# Nanobody substitutions against a Micrococcaceae DUF4357 protein

The target was a DUF4357 domain-containing protein from Micrococcaceae, possibly represented here by a single domain. Its binding site lay across several strands and adjoining loops, with many arginines among acidic and hydrophobic residues. The binder was a 126-residue nanobody (VHH), and numbering is sequential along each chain.

Target sequence: MNESSPAKGTTYYFRHRSCEMEGRLVGEQMLVAARSSARAAARPGAPETILSRRDRLISDGVAEVLGDRFVLKQDHIFTGPGLAVDLMNGGHVREPLKLWRDADGTSLHDIRTNE

Starting nanobody: QVQLVESGGGLVQPGGSLRLSCAASGSISSINAMGWYRQAPGKQRELVAHITRLGFTNYADSVKGRFTISRDNAKNTVYLQMNSLKPEDTAVYYCNEAEIEWDGDFNFVVIGYRSWGQGTQVTVSS

Co-folded model of the target and the binder:
Amino acid sequence: MNESSPAKGTTYYFRHRSCEMEGRLVGEQMLVAARSSARAAARPGAPETILSRRDRLISDGVAEVLGDRFVLKQDHIFTGPGLAVDLMNGGHVREPLKLWRDADGTSLHDIRTNE
Amino acid sequence: QVQLVESGGGLVQPGGSLRLSCAASGSISSINAMGWYRQAPGKQRELVAHITRLGFTNYADSVKGRFTISRDNAKNTVYLQMNSLKPEDTAVYYCNEAEIEWDGDFNFVVIGYRSWGQGTQVTVSS
Repeated sequence: MNESSPAKGTTYYFRHRSCEMEGRLVGEQMLVAARSSARAAARPGAPETILSRRDRLISDGVAEVLGDRFVLKQDHIFTGPGLAVDLMNGGHVREPLKLWRDADGTSLHDIRTNE
Repeated sequence: QVQLVESGGGLVQPGGSLRLSCAASGSISSINAMGWYRQAPGKQRELVAHITRLGFTNYADSVKGRFTISRDNAKNTVYLQMNSLKPEDTAVYYCNEAEIEWDGDFNFVVIGYRSWGQGTQVTVSS
């Protein structure tokens, strides 16, 4: 069944624990909207690569820490929806494509497996 | 850290409207959720509405369809538009900064309160 594919402009939401993000697919990349945020403290045991990449986003002016929140200051394109979760959540999330959902609750995972 | 000041309260007749404002001393773009609460004499403080960073709103059943919460990040202000006011809406209205955690896409819980304003009185009487 090839009835559906992600439409350009479809908004997906990631709402998990302290993380609230809004994004759109751009090809395989994920454009995450400004004001998306999560707790500033990375999760316990987060890989150093996540920590350093978060620091890079801050040093590049893309993100900032305000109080105890890690906040995007501008729209930002991540290489993919999984990486966006890792960096914004400050740690790995199992099966993150199941948690990126549109307003109807349909996930990115559902779209890929709807055949 | 963020100081909150409510304004816009007053005396209004039943059926009337008021717009409350909650001005913040710093940027509200960092704030996880903002809320309005109210307390009538002799009663406990109760939720009126919340708004999250990205605009998700939640209302108490008693105000749905009559009240609207909104935020203007450029002005560092959260608003409560109150329409079709009734005598039972009489209370001191407080805004606050709340910390939330999502327990589902459309549900969250408040896990803490960080700041409260001093309150603004709303009185609905003929």

All structures and binding outcomes here came from computational prediction, and none were measured.

In the starting model, the nanobody's CDR1 lay near target Leu66 and Arg69, and CDR2 met target Glu20 and the Arg35 strand. CDR3 reached target Arg15, Arg17, Arg39 and Arg101. Each variant was compared with its parent, the best design at that point.

## Asn32Tyr

With Asn32Tyr in CDR1, the nanobody was predicted to bind more loosely. Asn32 had rested against target Arg69. Tyrosine kept that contact and added a hydrogen bond to target Glu20, but nanobody Arg53 lost its hydrogen bond to the target's Arg35 backbone and its packing against Ser37 and Val71. The larger ring may have disturbed CDR2, and it was not kept.

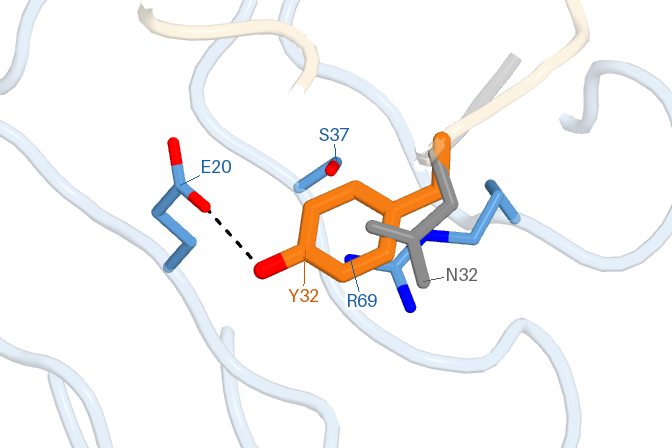
Asn32Tyr, with the old side chain in gray, the new one in orange and target Glu20, Ser37 and Arg69 in blue. In every panel, a dashed line is a polar contact in that particular model; the description keeps to bonds found in a majority of the models.

## Phe106Tyr

Phe106Tyr in CDR3 weakened predicted binding. Phenylalanine had only grazed target Arg15 and Ala103. Tyrosine settled against both, reached target Gly105 and hydrogen-bonded to the backbone of target Asp102. These added contacts did not explain the decline, and the starting design remained the parent.

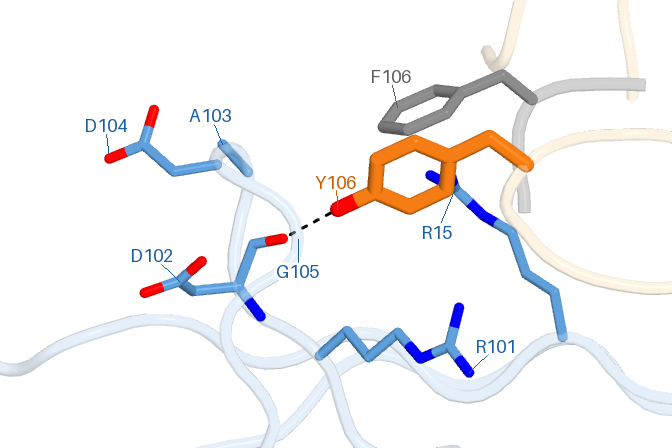
Phe106Tyr beside target Arg15 and the stretch from Arg101 to Gly105.

## Ile31Asp/Asp105Trp

Introducing Ile31Asp/Asp105Trp raised the predicted affinity, and this variant became the parent. Position 31 in CDR1 made no lasting target contact with either side chain. In CDR3, Trp105 gave up the aspartate's salt bridge to target Arg101 but lay against target Tyr13, Arg15 and Arg101, keeping the backbone hydrogen bond to Arg15.

An indole suits aromatic neighbors and the flat faces of arginines, making Trp105 the likelier contributor, although the pair was not separated. Elsewhere, nanobody Asn32 and Asn73 gained hydrogen bonds to target Arg69 and Arg35, respectively, while nanobody Arg53 lost some contacts.

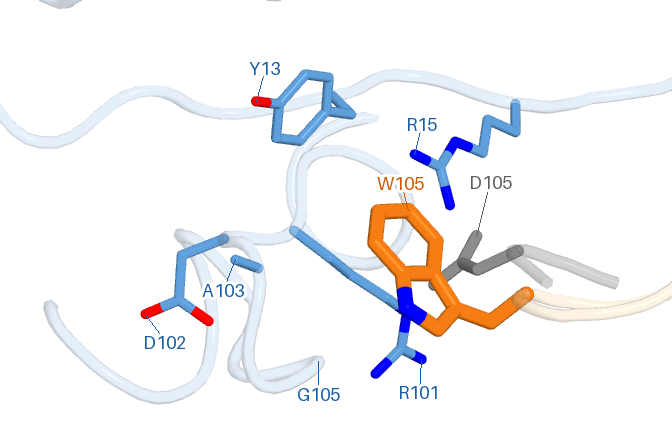
Asp105Trp among target residues including Tyr13, Arg15 and Arg101.

## Phe106Arg

Modeling suggested that the nanobody gained affinity with Phe106Arg, which was carried forward. In this parent, Phe106 had no persistent target contact. Arginine put a positive charge near target Arg15, normally an unfavorable arrangement, while nanobody Ser30 picked up contact with target Gly67. The local contacts offered no clear reason for the gain.

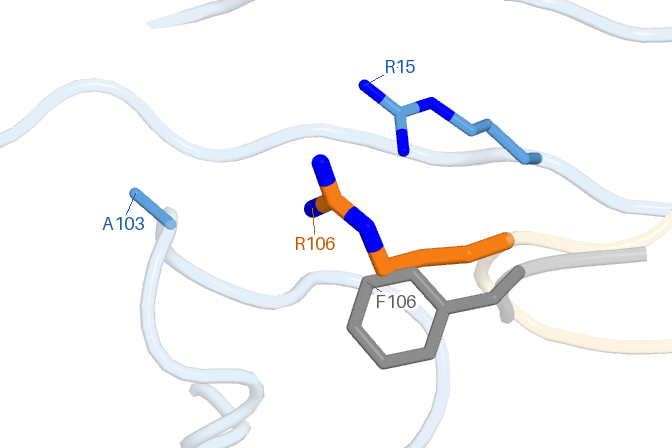
Phe106Arg near target Arg15 and Ala103.

## Phe56Tyr

For Phe56Tyr in CDR2, the prediction was looser binding, so the parent stayed. Both rings lay against target Arg15, and the extra hydroxyl found no hydrogen-bond partner on the target. Nanobody Ser30 also lost its contact with target Gly67. An unsatisfied polar group may have carried a cost here.

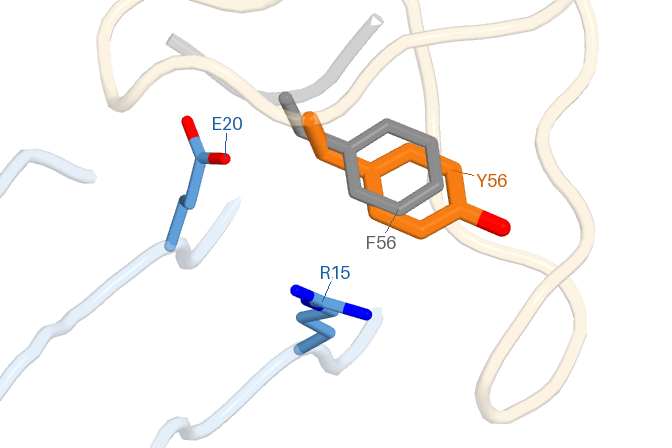
Phe56Tyr beside target Arg15 and Glu20.

## Leu54Phe/Asn107Asp

Leu54Phe/Asn107Asp greatly weakened predicted binding and was dropped. Leu54 in CDR2 had nestled among target Glu20, Met21, Arg35 and Ser36, with a backbone hydrogen bond to Glu20. Phenylalanine kept all of this and reached target Glu22, while position 107 in CDR3 had no steady contact either way. The ring might have fitted poorly or the new charge might have altered CDR3, but the contacts did not settle it.

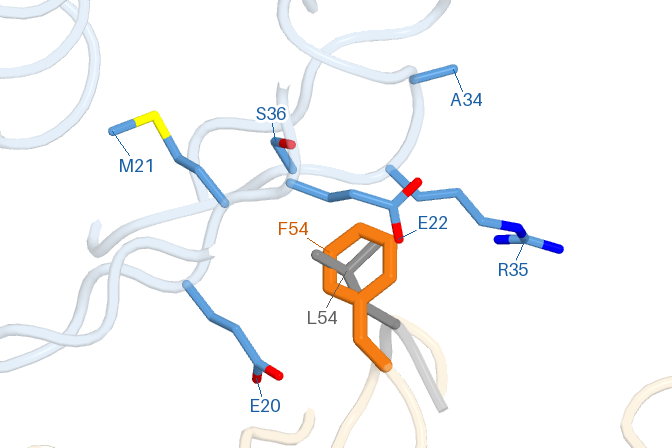
Leu54Phe amid target Glu20 to Glu22 and Ala34 to Ser36.

## Asn107Ser

Introducing Asn107Ser increased the predicted affinity, giving a new parent. Neither asparagine nor serine engaged the target consistently, although nanobody Leu54 now also touched target Glu22. The benefit was presumably indirect, perhaps through the shape of CDR3.

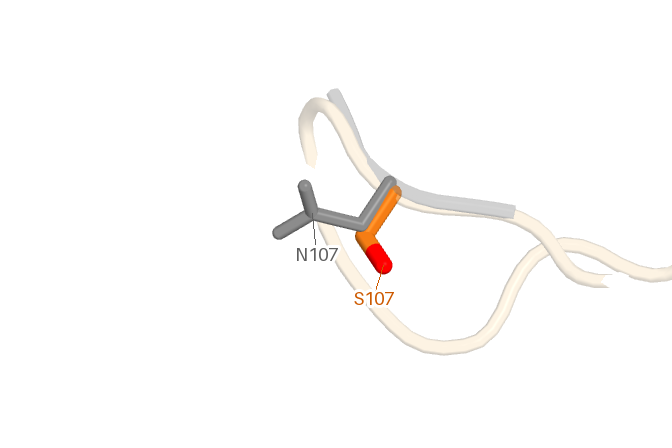
Asn107Ser, with no target residue close enough to be drawn.

## Phe56Tyr/Trp102Arg

Modeling suggested a large loss of affinity with Phe56Tyr/Trp102Arg, and the pair was discarded. The variant could not be placed reliably on the target. In the parent, Trp102 in CDR3 had covered target Arg15, His16, Arg17 and Glu20, with a backbone-to-backbone hydrogen bond to Arg17. Putting a cation among those arginines plausibly hurt, but Phe56Tyr, beside target Arg15, had already been unfavorable alone.

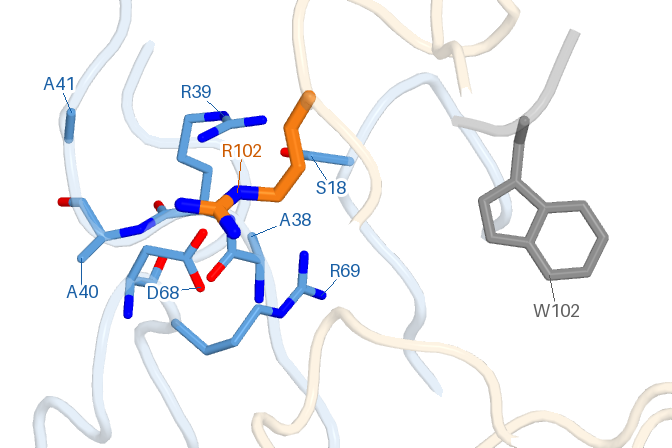
Trp102Arg, with the variant laid onto the parent's pose, near target residues including Ser18, Arg39, Asp68 and Arg69.

## Trp105Glu

With Trp105Glu, predicted binding was far looser, and tryptophan was retained. Glutamate formed a salt bridge with target Arg101, as the original aspartate had, and kept the backbone hydrogen bond to target Arg15. However, it lost the indole's packing against target Tyr13, Arg15, Asp102 and Gly105. This single substitution suggested that broad aromatic coverage mattered more here than charge pairing.

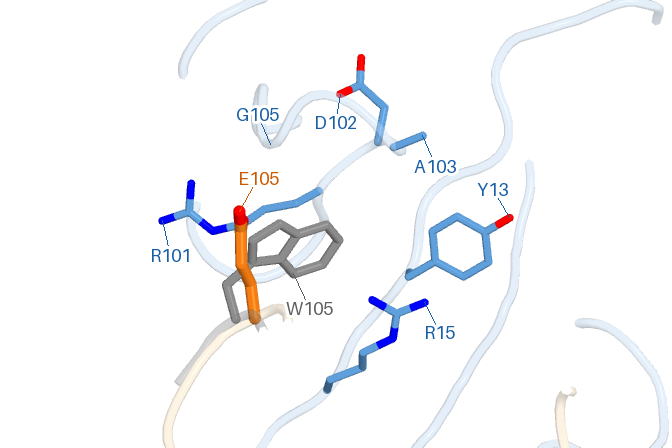
Trp105Glu among target residues including Tyr13, Arg15, Arg101 and Asp102.

## Leu54Val/Phe56Leu

Leu54Val/Phe56Leu sharply weakened predicted binding and was not kept. Valine only skimmed target Arg15 and Glu20, and Leu56 lost the phenylalanine's hold on Arg15. Nanobody Thr52 and Arg53 also lost their hydrogen bonds to target Glu20 and Arg35, respectively, though Arg53 gained a salt bridge to Glu20. Together, the smaller side chains apparently left CDR2 poorly seated.

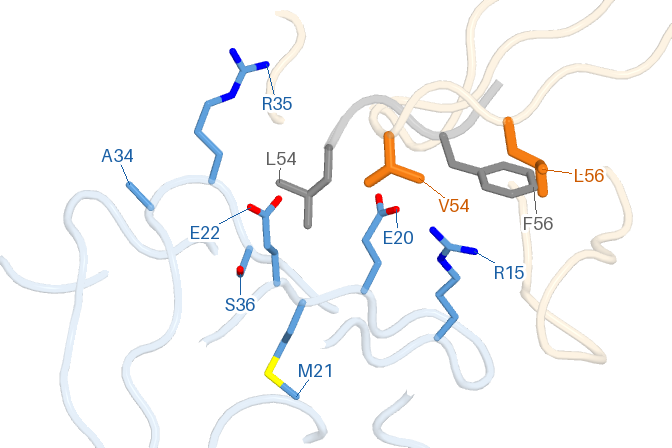
Leu54Val/Phe56Leu near target residues including Arg15, Glu20, Met21 and Arg35.

## Glu101Gly

Introducing Glu101Gly into CDR3 lowered the predicted affinity, so glutamate stayed. It had rested against target Arg17, which glycine hardly reached, and nanobody Leu54 also lost contact with target Glu22. Removing the side chain probably cost packing and may have loosened the loop next to nanobody Trp102.

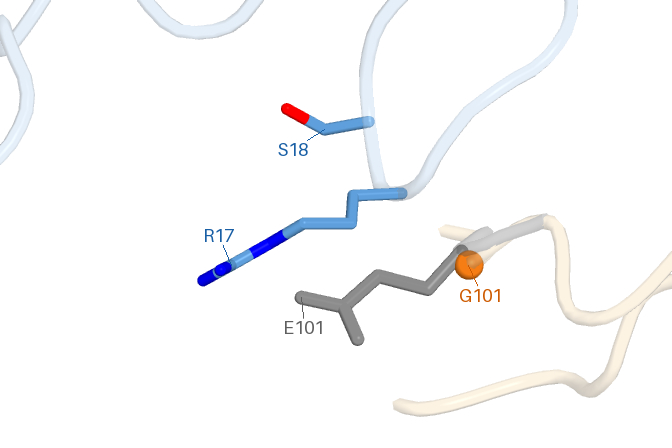
Glu101Gly beside target Arg17 and Ser18.

## Thr52Ile/Leu54Met

Modeling suggested that Thr52Ile/Leu54Met cost a great deal of affinity, and the parent was kept. Isoleucine lacks the hydroxyl that suited Thr52 to hydrogen bonding with target Glu20, and it made only faint contact there. Methionine retained much of the leucine's packing but lost target Met21 and the backbone hydrogen bond to Glu20. Leaving Glu20 without these partners was a plausible cause, with the share of each substitution unknown.

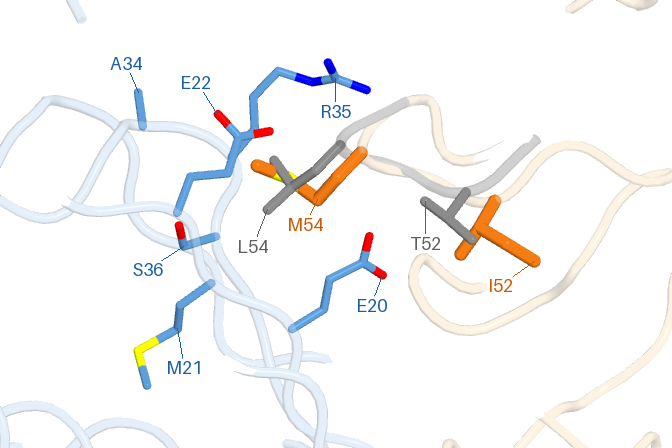
Thr52Ile/Leu54Met beside target Glu20 to Glu22 and Ala34 to Ser36.

## Thr52Tyr

With Thr52Tyr alone, the nanobody was predicted to bind much more loosely, and threonine was retained. No dependable binding pose emerged. Tyrosine also has a hydroxyl, but carries it at the end of a bulky ring, so it probably could not reproduce the threonine's close hydrogen bond to target Glu20.

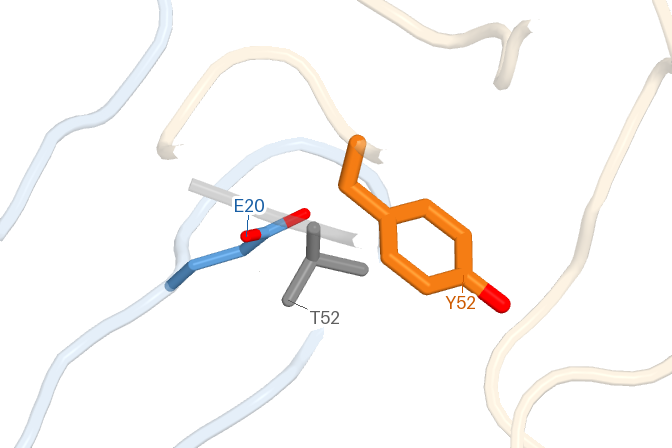
Thr52Tyr next to target Glu20.

## Leu54His/Trp105Glu

Leu54His/Trp105Glu severely weakened predicted binding and was set aside. The pose was too uncertain to assign new contacts. The pair removed both the leucine near target Met21 and the tryptophan near target Tyr13 and Arg101. Since Trp105Glu alone had caused a large predicted loss, this said little about histidine at position 54.

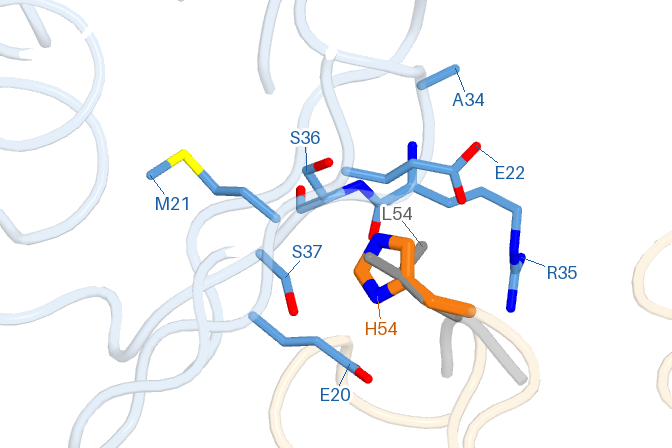
Leu54His, with the variant laid onto the parent's pose, near target Glu20 to Glu22 and Ala34 to Ser37.

## Ser29Arg/Glu99Thr

Introducing Ser29Arg/Glu99Thr reduced the predicted affinity, leaving the parent in place. In CDR1, arginine lay against target Leu66 and Gly67, where serine had just brushed Leu66. In CDR3, threonine gave up the glutamate's salt bridge to target Arg39, along with its like-charge proximity to target Asp68. The lost bridge may have outweighed both apparent benefits.

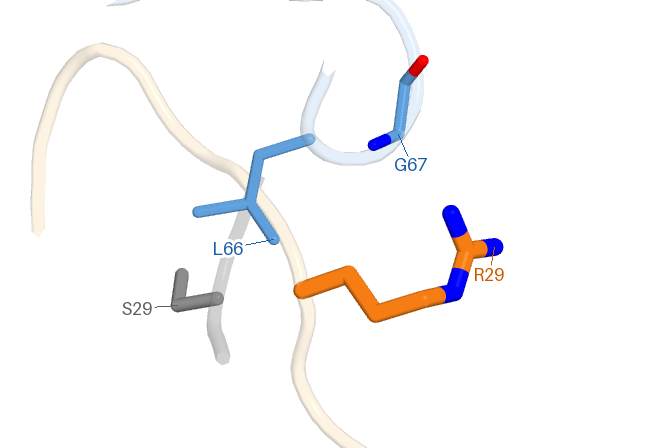
Ser29Arg beside target Leu66 and Gly67.

## Asn32Trp/Thr52Arg

Modeling suggested a steep drop in affinity with Asn32Trp/Thr52Arg, which was not carried forward. The model gave no trustworthy placement. In the parent, Asn32 had met target Arg69 and Thr52 had hydrogen-bonded to target Glu20. Arginine could in principle pair with Glu20, but crowding seemed likely, given that tyrosine had been unfavorable at each position separately.

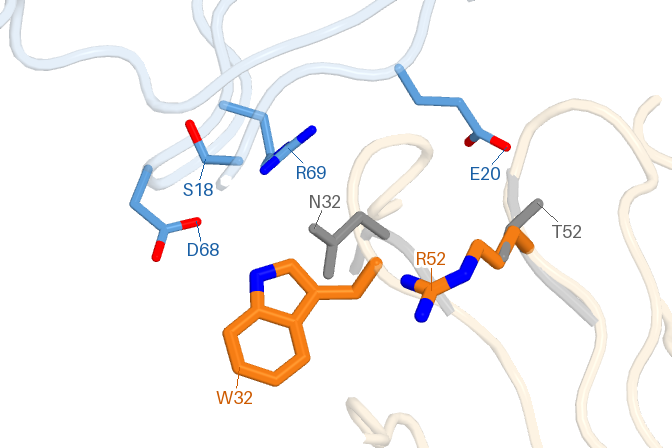
Asn32Trp/Thr52Arg, with the variant laid onto the parent's pose, near target Ser18, Glu20, Asp68 and Arg69.

## Ser30Lys

For Ser30Lys in CDR1, predicted binding was looser, so serine stayed. It had lightly touched the target from Leu66 to Arg69. Lysine lay against target Asp68 but formed no salt bridge, and nanobody Trp105 traded contact with target Asp102 for Ala103. These modest shifts did not clearly account for the loss.

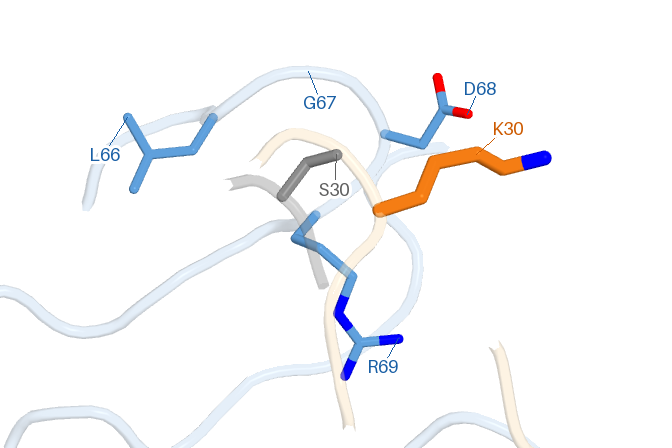
Ser30Lys beside target Leu66, Gly67, Asp68 and Arg69.

## Phe56Tyr/Ile111Gly

Phe56Tyr/Ile111Gly greatly weakened predicted binding and was dropped. Tyr56 only grazed target Arg15 and Glu20, and Gly111 in CDR3 lost the isoleucine's slight contact with target Arg39. Nanobody Asn73 also lost its contacts with target Arg35, and nanobody Trp102 its packing against target Arg17. Glycine may have made CDR3 more flexible, compounding the cost of Phe56Tyr.

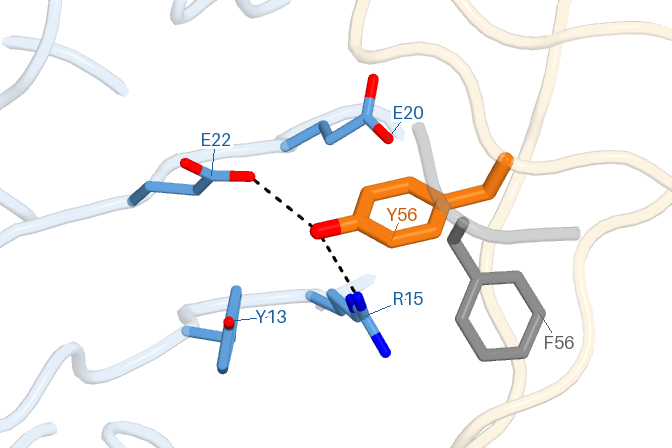
Phe56Tyr near target Tyr13, Arg15, Glu20 and Glu22.

## The final design and what the target favored

The best design carried Ile31Asp/Asp105Trp/Phe106Arg/Asn107Ser. It was predicted to bind far better than the starting nanobody, with a confidently modeled interface.

Final nanobody: QVQLVESGGGLVQPGGSLRLSCAASGSISSDNAMGWYRQAPGKQRELVAHITRLGFTNYADSVKGRFTISRDNAKNTVYLQMNSLKPEDTAVYYCNEAEIEWDGWRSFVVIGYRSWGQGTQVTVSS

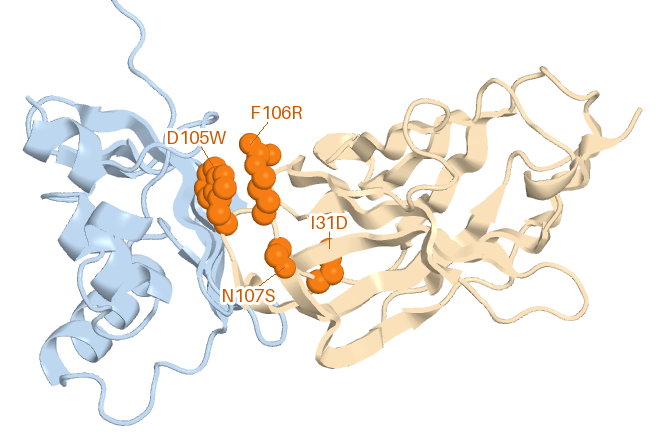
The final complex, with the target in pale blue, the nanobody in pale orange and the side chains that differ from the start as orange spheres.

The predictions favored aromatic side chains against the target's arginine-rich surface. The clearest case was nanobody Trp105, spanning target Tyr13, Arg15 and Arg101. Nanobody Phe56 covered target Arg15, and Trp102 lay along target Arg15 to Arg17, although Trp102 was never substituted alone.

Near target Glu20, the predictions favored a small hydrogen-bonding side chain at nanobody position 52, as threonine provided, and a compact asparagine at 32. Every variant replacing nanobody Leu54 fared much worse, but each carried a second substitution. Nanobody Glu101 was worth keeping against target Arg17, as probably was Glu99 against target Arg39. Arginine at 106 and serine at 107 helped for reasons the contacts left unclear.

The predictions argued against bulk at nanobody positions 32 and 52, lysine at 30, tyrosine at 56 or 106, glycine at 101, and trading the tryptophan at 105 for an acidic side chain, even one that formed a salt bridge.